A lone tryptophan marks this site on a UrcA family protein from Burkholderiales. It lies on a strand beside small and hydrophobic residues, and the site continues along a highly charged stretch that ends in the protein's tail.

The target sequence was: MTSSLPAAASCLILLGLGACASEPPAPSVGMGVMVKLAQPSVDPTAIATLVSDTTARPARYVSATSAAWHAVTVACRGPADCELALRRLREDTTHFEAVQRDERKRIVSP

The starting design, a 76-residue minibinder, was: SRYRYYFRRFYRIILRYYFRPGGEVSRFEFMRELLRYLRRQRLDGPVDLSDRQIEDLFDAFVDNDEERFDRLVAQL

Predicted complex (target, then binder):
Amino acid sequence: MTSSLPAAASCLILLGLGACASEPPAPSVGMGVMVKLAQPSVDPTAIATLVSDTTARPARYVSATSAAWHAVTVACRGPADCELALRRLREDTTHFEAVQRDERKRIVSP
Amino acid sequence: SRYRYYFRRFYRIILRYYFRPGGEVSRFEFMRELLRYLRRQRLDGPVDLSDRQIEDLFDAFVDNDEERFDRLVAQL
């Protein structure tokens, strides 16, 4: 049997956002988004470039999450900046059929 | 369906050992672990879930509602 596992590539959960912009620019964080392309593509570089161009921010391809959905991180600084990036993606309906933010949720305890 | 057995085991294994009730998880992490699990089970082909199906499964997982999760999987 094939056992697997290069566990190493666990890209993290990129969310360490404590982003109350105090005074100097907050460091960029990688906001996770999942995008569904209006024109299907499997080219990671093209997808990252498209997200980067639309948000005007650096973006990095993470993986496909299904046949039509792709996970990408977008560099943004603080909650307001990240919301702007997300809004630009959602407004670009020519290139993105759907956009979802990768938000962390707490699992209910019994 | 052949997916029901594996998704039910995924729920029980992943919830118990990786995310735990009271812990946090994102939709990306949920889907990534689901895909890793299915690949280890050698299921053919990609699981092609709709946006609504993914959202509903994740919500049931986060709500710790195994019965709802199982019902959603039965519809795949």

Every structure and outcome here came from prediction, so the effects on binding are informed guesses, not measurements.

The binder had three helices and a short strand. Its G23 and V25 paired backbone to backbone with target I107 and K105, while E24 and E29 formed salt bridges with target arginines. In helix 2, R27 and F28 lay against target M34, T65 and A71, and in helix 3, D51 met the tryptophan, target W69. Substitutions always refer to the binder, and the starting design served as the first working design.

Predicted binding after G23D+V25L+R42Y was on par with that of the working design. D23 and L25 kept the backbone pairing, which need not depend on the side chain, and L25 still packed on target I107. Loop position 42 made no steady contact either way. The substitutions were dropped.

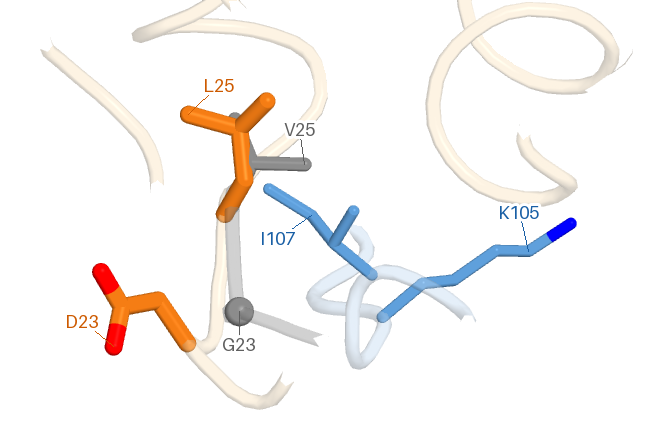
V25L and G23D beside target K105 and I107, with old side chains gray, new ones orange and target residues blue. Here and below, any dashes link polar atoms that lie close in one sampled model; some don't hold up in repeat predictions, and the text doesn't count them.

The model said Y5R+R27L+L35A left the interface about as strong, and these were dropped too. Leucine at 27 gave up the hydrogen bond to target Q100 but packed on it and on M34, keeping the backbone bond to target D102. Packing apparently sufficed there at this stage. Positions 5 and 35 had little or no contact.

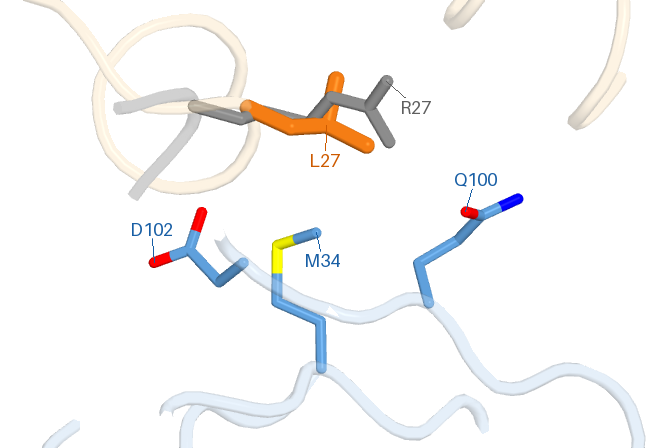
R27L with target M34, Q100 and D102.

With P21H+G23W+R27V+V62E, the binder was expected to grip far more loosely. P21 had rested on target S109 and P110, and the other three positions had all made backbone bonds to the target. A bulky tryptophan in the loop or a β-branched valine in helix 2 may have disturbed these, but no reliable pose emerged to show it.

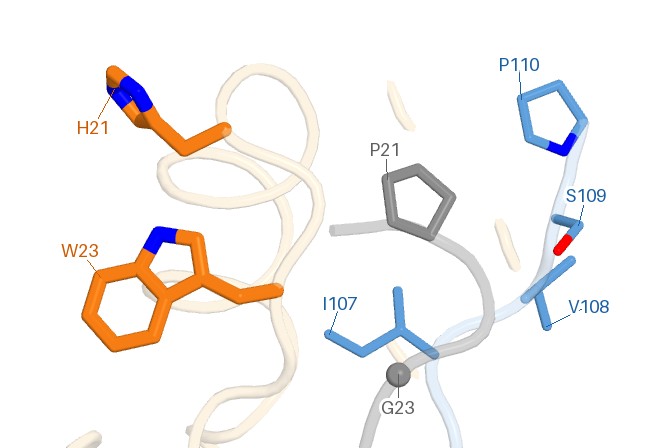
G23W and P21H laid onto the earlier pose, near target I107, V108, S109 and P110.

Predicted binding after F19T+R27M+E29S was far worse. Serine could not replace the salt bridge from E29 to target R104, methionine lacked the polar tip that had reached target Q100, and threonine removed a ring from helix 1. The model could not place this design with confidence, so the cause stayed open.

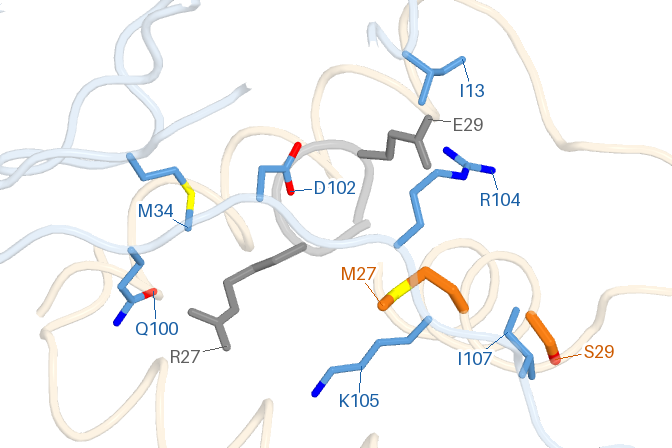
R27M and E29S laid onto the earlier pose, with target residues including M34, Q100, D102 and R104.

According to the model, R36P+F58W+N64E weakened the interface, again leaving the pose uncertain. F58 had packed on target K105, and loop residue N64 had bonded to the backbone of target V108. R36 had no steady contact, but proline lacks the amide hydrogen a helix needs and could have distorted helix 2.

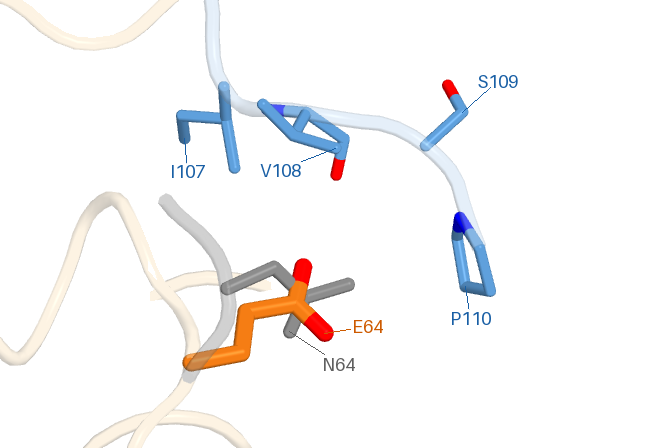
N64E laid onto the earlier pose, beside target I107, V108, S109 and P110.

Once R20A+R36G+F58W+V62G was made, the predicted grip was about as tight as before, and the working design stayed. W58 packed on target K105 as phenylalanine had, so it was probably not the previous design's problem. G62 lost its packing on that lysine but kept the backbone bond to target V108. Positions 20 and 36 remained peripheral.

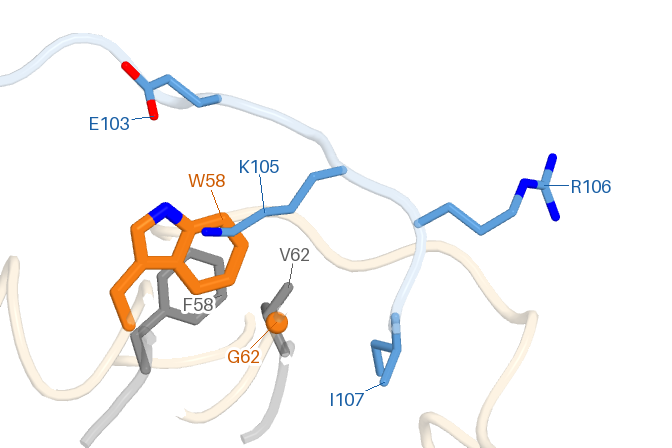
V62G and F58W with target E103, K105, R106 and I107.

Binding after P46L+V47D+D51A was predicted to be better, and this became the working design. Alanine at 51 surrendered a hydrogen bond to target W69 but packed on both W69 and Q100, while loop residues 46 and 47 still made no steady contact. M31 also settled on target W69, and R27 traded its bond to target Q100 for a backbone bond and a salt bridge with E103. Removing a charge beside the indole may have let the helices seat better, though no design tested D51A alone.

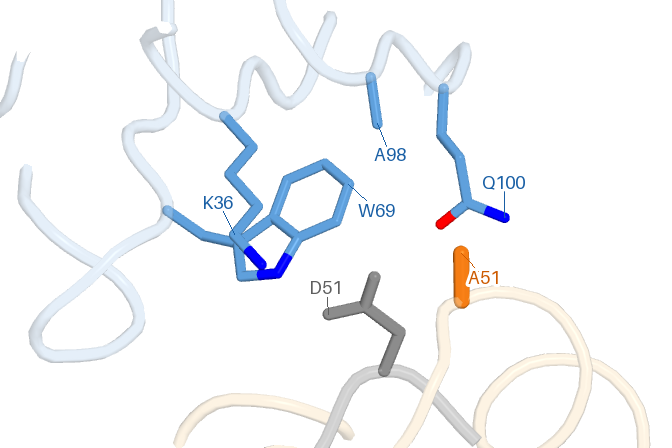
D51A with target K36, W69, A98 and Q100.

The model said G23E+E24D+M31E weakened the interface. E23 kept its backbone pairing, but the shorter D24 formed a salt bridge only with target R106, where glutamate had also reached R104. E31 left target W69, plausibly because a carboxylate suits that ring poorly, and R27 lost its salt bridge to target E103.

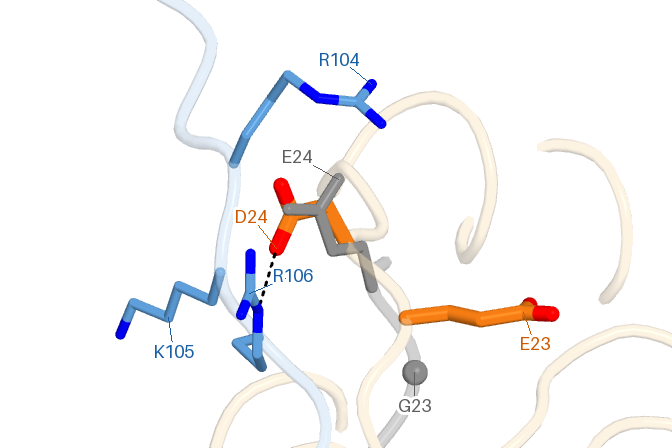
E24D and G23E with target R104, K105 and R106.

With R20H+E24Q+V25T, the expected grip was far looser, and no dependable pose was found. R20 had only grazed the target. E24Q, however, removed the charge facing target R104 and R106, and V25T put a hydroxyl where valine had packed on target I107. Either could have undermined the short strand.

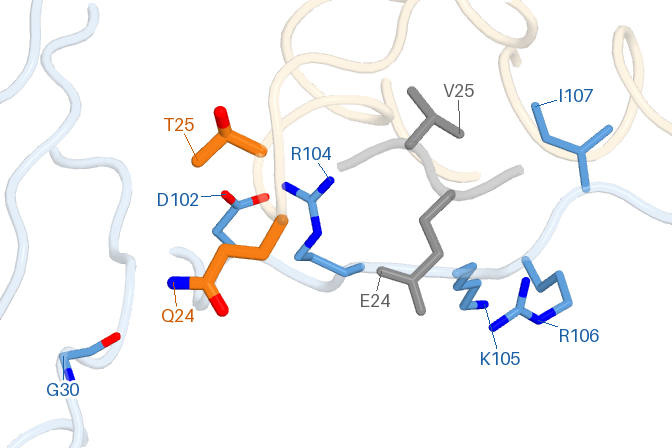
V25T and E24Q laid onto the earlier pose, with target residues including R104, K105, R106 and I107.

Predicted binding after P21R+S26T+L35A was far better, making this the new working design. The local contacts explained little: R21 left target P110, T26 packed on target R104 as serine had, and A35 withdrew from target S66. Elsewhere, L15 reached target I107 and F19 met S109 and P110, while E29 lost its salt bridge. In this pose L46 also lay on target W69, and D47 bonded to target K36, S66 and the backbone of A67 and A68. The binder seems to have reseated, perhaps helped by threonine's preference for strands or by less bulk at 35.

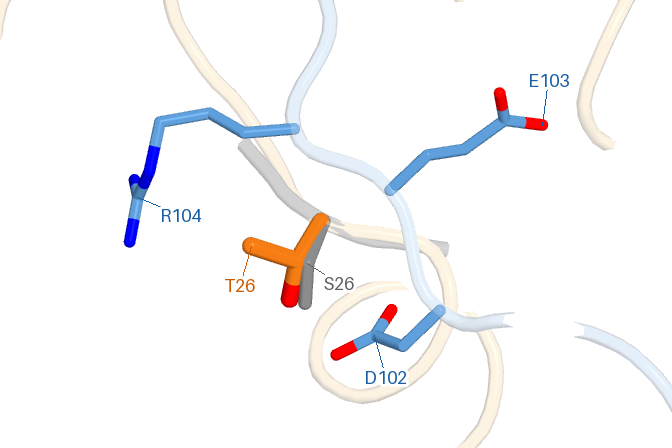
S26T with target D102, E103 and R104.

The model said R27Y+D47G+L49E greatly weakened the interface. Tyrosine kept the backbone bond to target D102 and packed on M34, but lost arginine's bonds to target R101 and E103. Glycine abandoned all the contacts of D47, and M31 and L46 came off target W69. Position 49 had hardly been involved, so the loss probably lay in those two polar anchors.

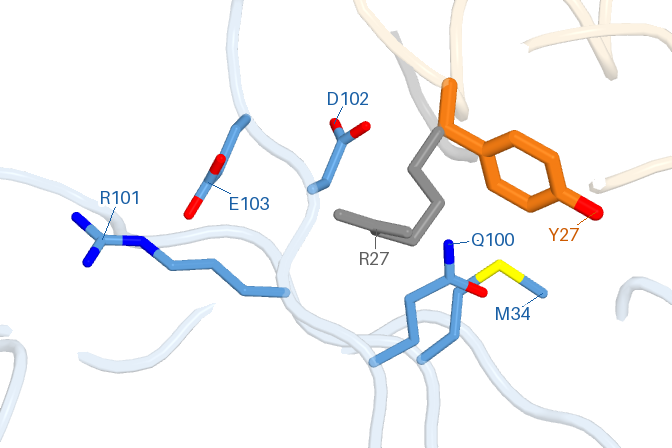
R27Y with target M34, Q100, R101, D102 and E103.

Once V25A+M31I+R39H+D59E was made, the binder was predicted to hold far more loosely. A25 kept the backbone pairing but no longer reached target I107, which L15 also left. The branched I31 met target T65 instead of M34 and W69, and R27 lost its bonds to target E103. H39 made no steady contact. A new salt bridge from E59 to target K105 apparently could not compensate.

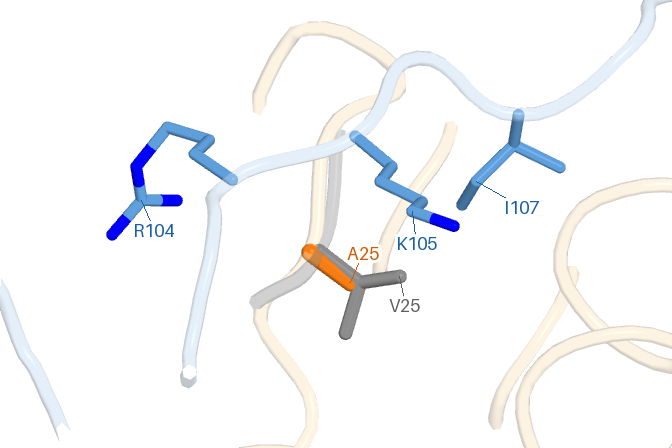
V25A with target R104, K105 and I107.

Predicted binding after Y11F+Y18F+F58W was on par with that of the working design, which was retained. F18 packed on target I107, and W58 added packing and a hydrogen bond at target E103, as an indole NH allows. F11 stayed clear of the target. The added contacts brought no evident benefit.

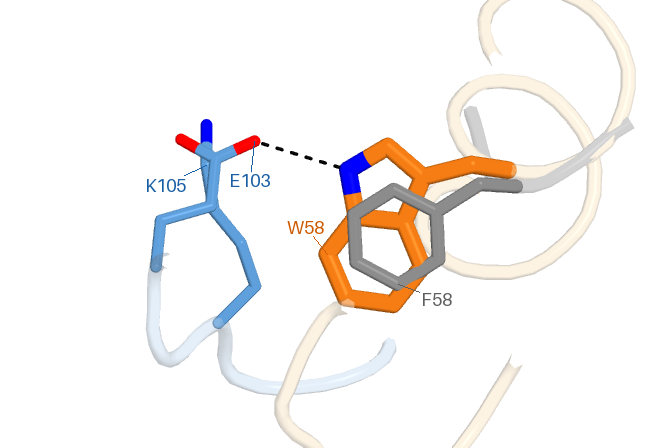
F58W with target E103 and K105.

The model said R4Q+Y18F+M31Q+F58W strengthened the interface, and this became the working design. Q31 packed on target M34 and W69 as methionine had, W58 again bonded to target E103, F18 only brushed target I107, and Q4 was away from the interface. Since Y18F and F58W had just appeared in a neutral design, the difference may have come from R4Q, M31Q or keeping Y11, but the contacts did not say which.

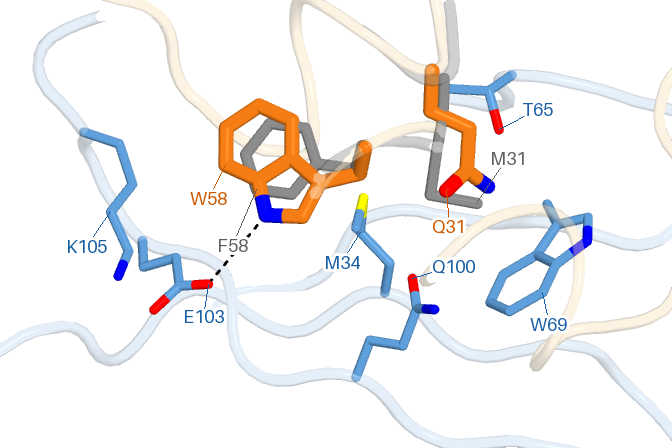
M31Q and F58W with target residues including M34, W69, E103 and K105.

With E24D+L46M+N64R, the expected grip was looser. D24 kept the salt bridge to target R106 but lost its packing on both arginines, and M46 held target S66 but not W69. R64 spread over target I107, V108 and P110 at the cost of asparagine's hydrogen bond to the V108 backbone. Each substitution had given something up.

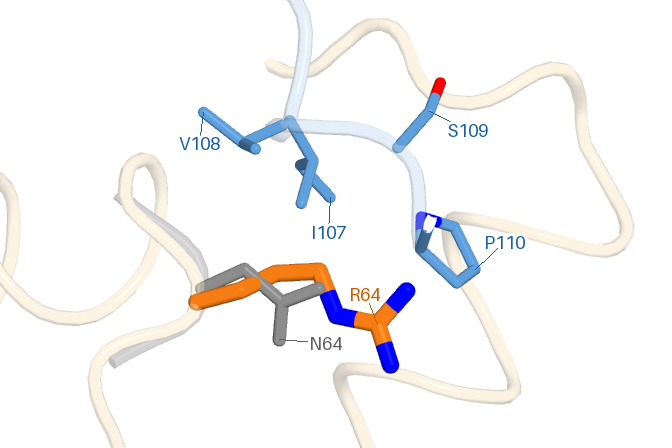
N64R with target I107, V108, S109 and P110.

Predicted binding after F19L+F28Y+Q31L+N64S was far worse. L19 still packed on target I107, and S64 kept the bond to target V108. Y28, though, moved from target T65 toward target V62 and S63, L31 left target M34 and W69 for T65, and R27 lost hold of target E103. The extra hydroxyl or the branched leucine may have displaced helix 2.

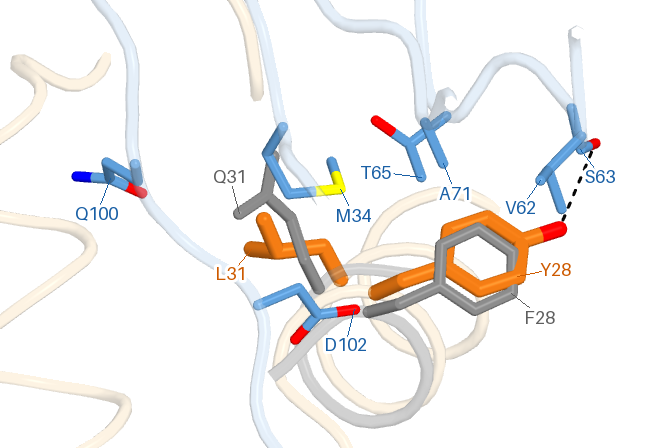
F28Y and Q31L with target residues including M34, V62, S63, T65 and A71.

The model said R27L+D47V+E55R weakened the interface. L27 kept its backbone bonds to target D102 and E103 but lost the salt bridge and the bond to target R101. R55 supplied its own salt bridge to target E103 and a hydrogen bond to Q100. Valine could make none of the hydrogen bonds of D47, and L46 left target S66 and W69 with it. As R27L had been tolerated earlier, albeit with different contacts, the loop was the likelier cause.

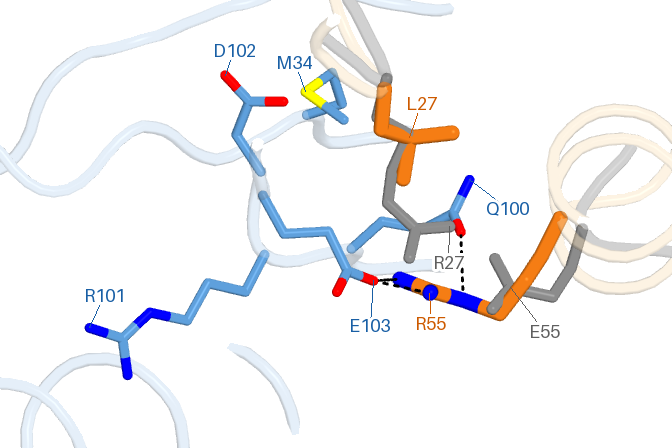
R27L and E55R with target M34, Q100, R101, D102 and E103.

The best design overall was therefore the one that combined P46L+V47D+D51A, P21R+S26T+L35A and R4Q+Y18F+M31Q+F58W. Its interface was modelled with confidence, and its predicted binding was far better than that of the starting design.

Its sequence was: SRYQYYFRRFYRIILRYFFRRGGEVTRFEFQRELARYLRRQRLDGLDDLSARQIEDLWDAFVDNDEERFDRLVAQL

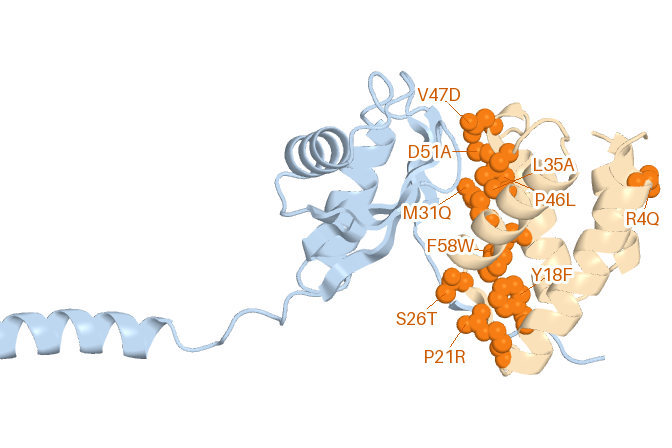
The final complex, with the target pale blue, the binder pale orange and side chains that differ from the start as orange spheres.

With the caution that substitutions always came in groups, the predictions favored a binder that paired its backbone with target K105, I107 and V108 through positions 23, 25 and 62. Target I107 wanted hydrophobic cover, supplied by V25, L15, F19 and F61, and target R104 and R106 were best met by a full-length glutamate at 24. In helix 2, the favored residues were arginine at 27 for target R101 to E103, and phenylalanine at 28 against target M34, T65 and A71. Target W69 was best surrounded by uncharged side chains: unbranched glutamine or methionine at 31, leucine at 46 and alanine at 51, with aspartate at 47 bonding to the neighboring target loop.

The predictions went against designs with a charged or branched residue at 31, a smaller or polar one at 25, a shortened or neutralized one at 24, tyrosine at 27 or 28, or no aspartate at 47 once that loop had engaged. Extra salt bridges from 29, 55 or 59 did not rescue designs that had let go of target W69.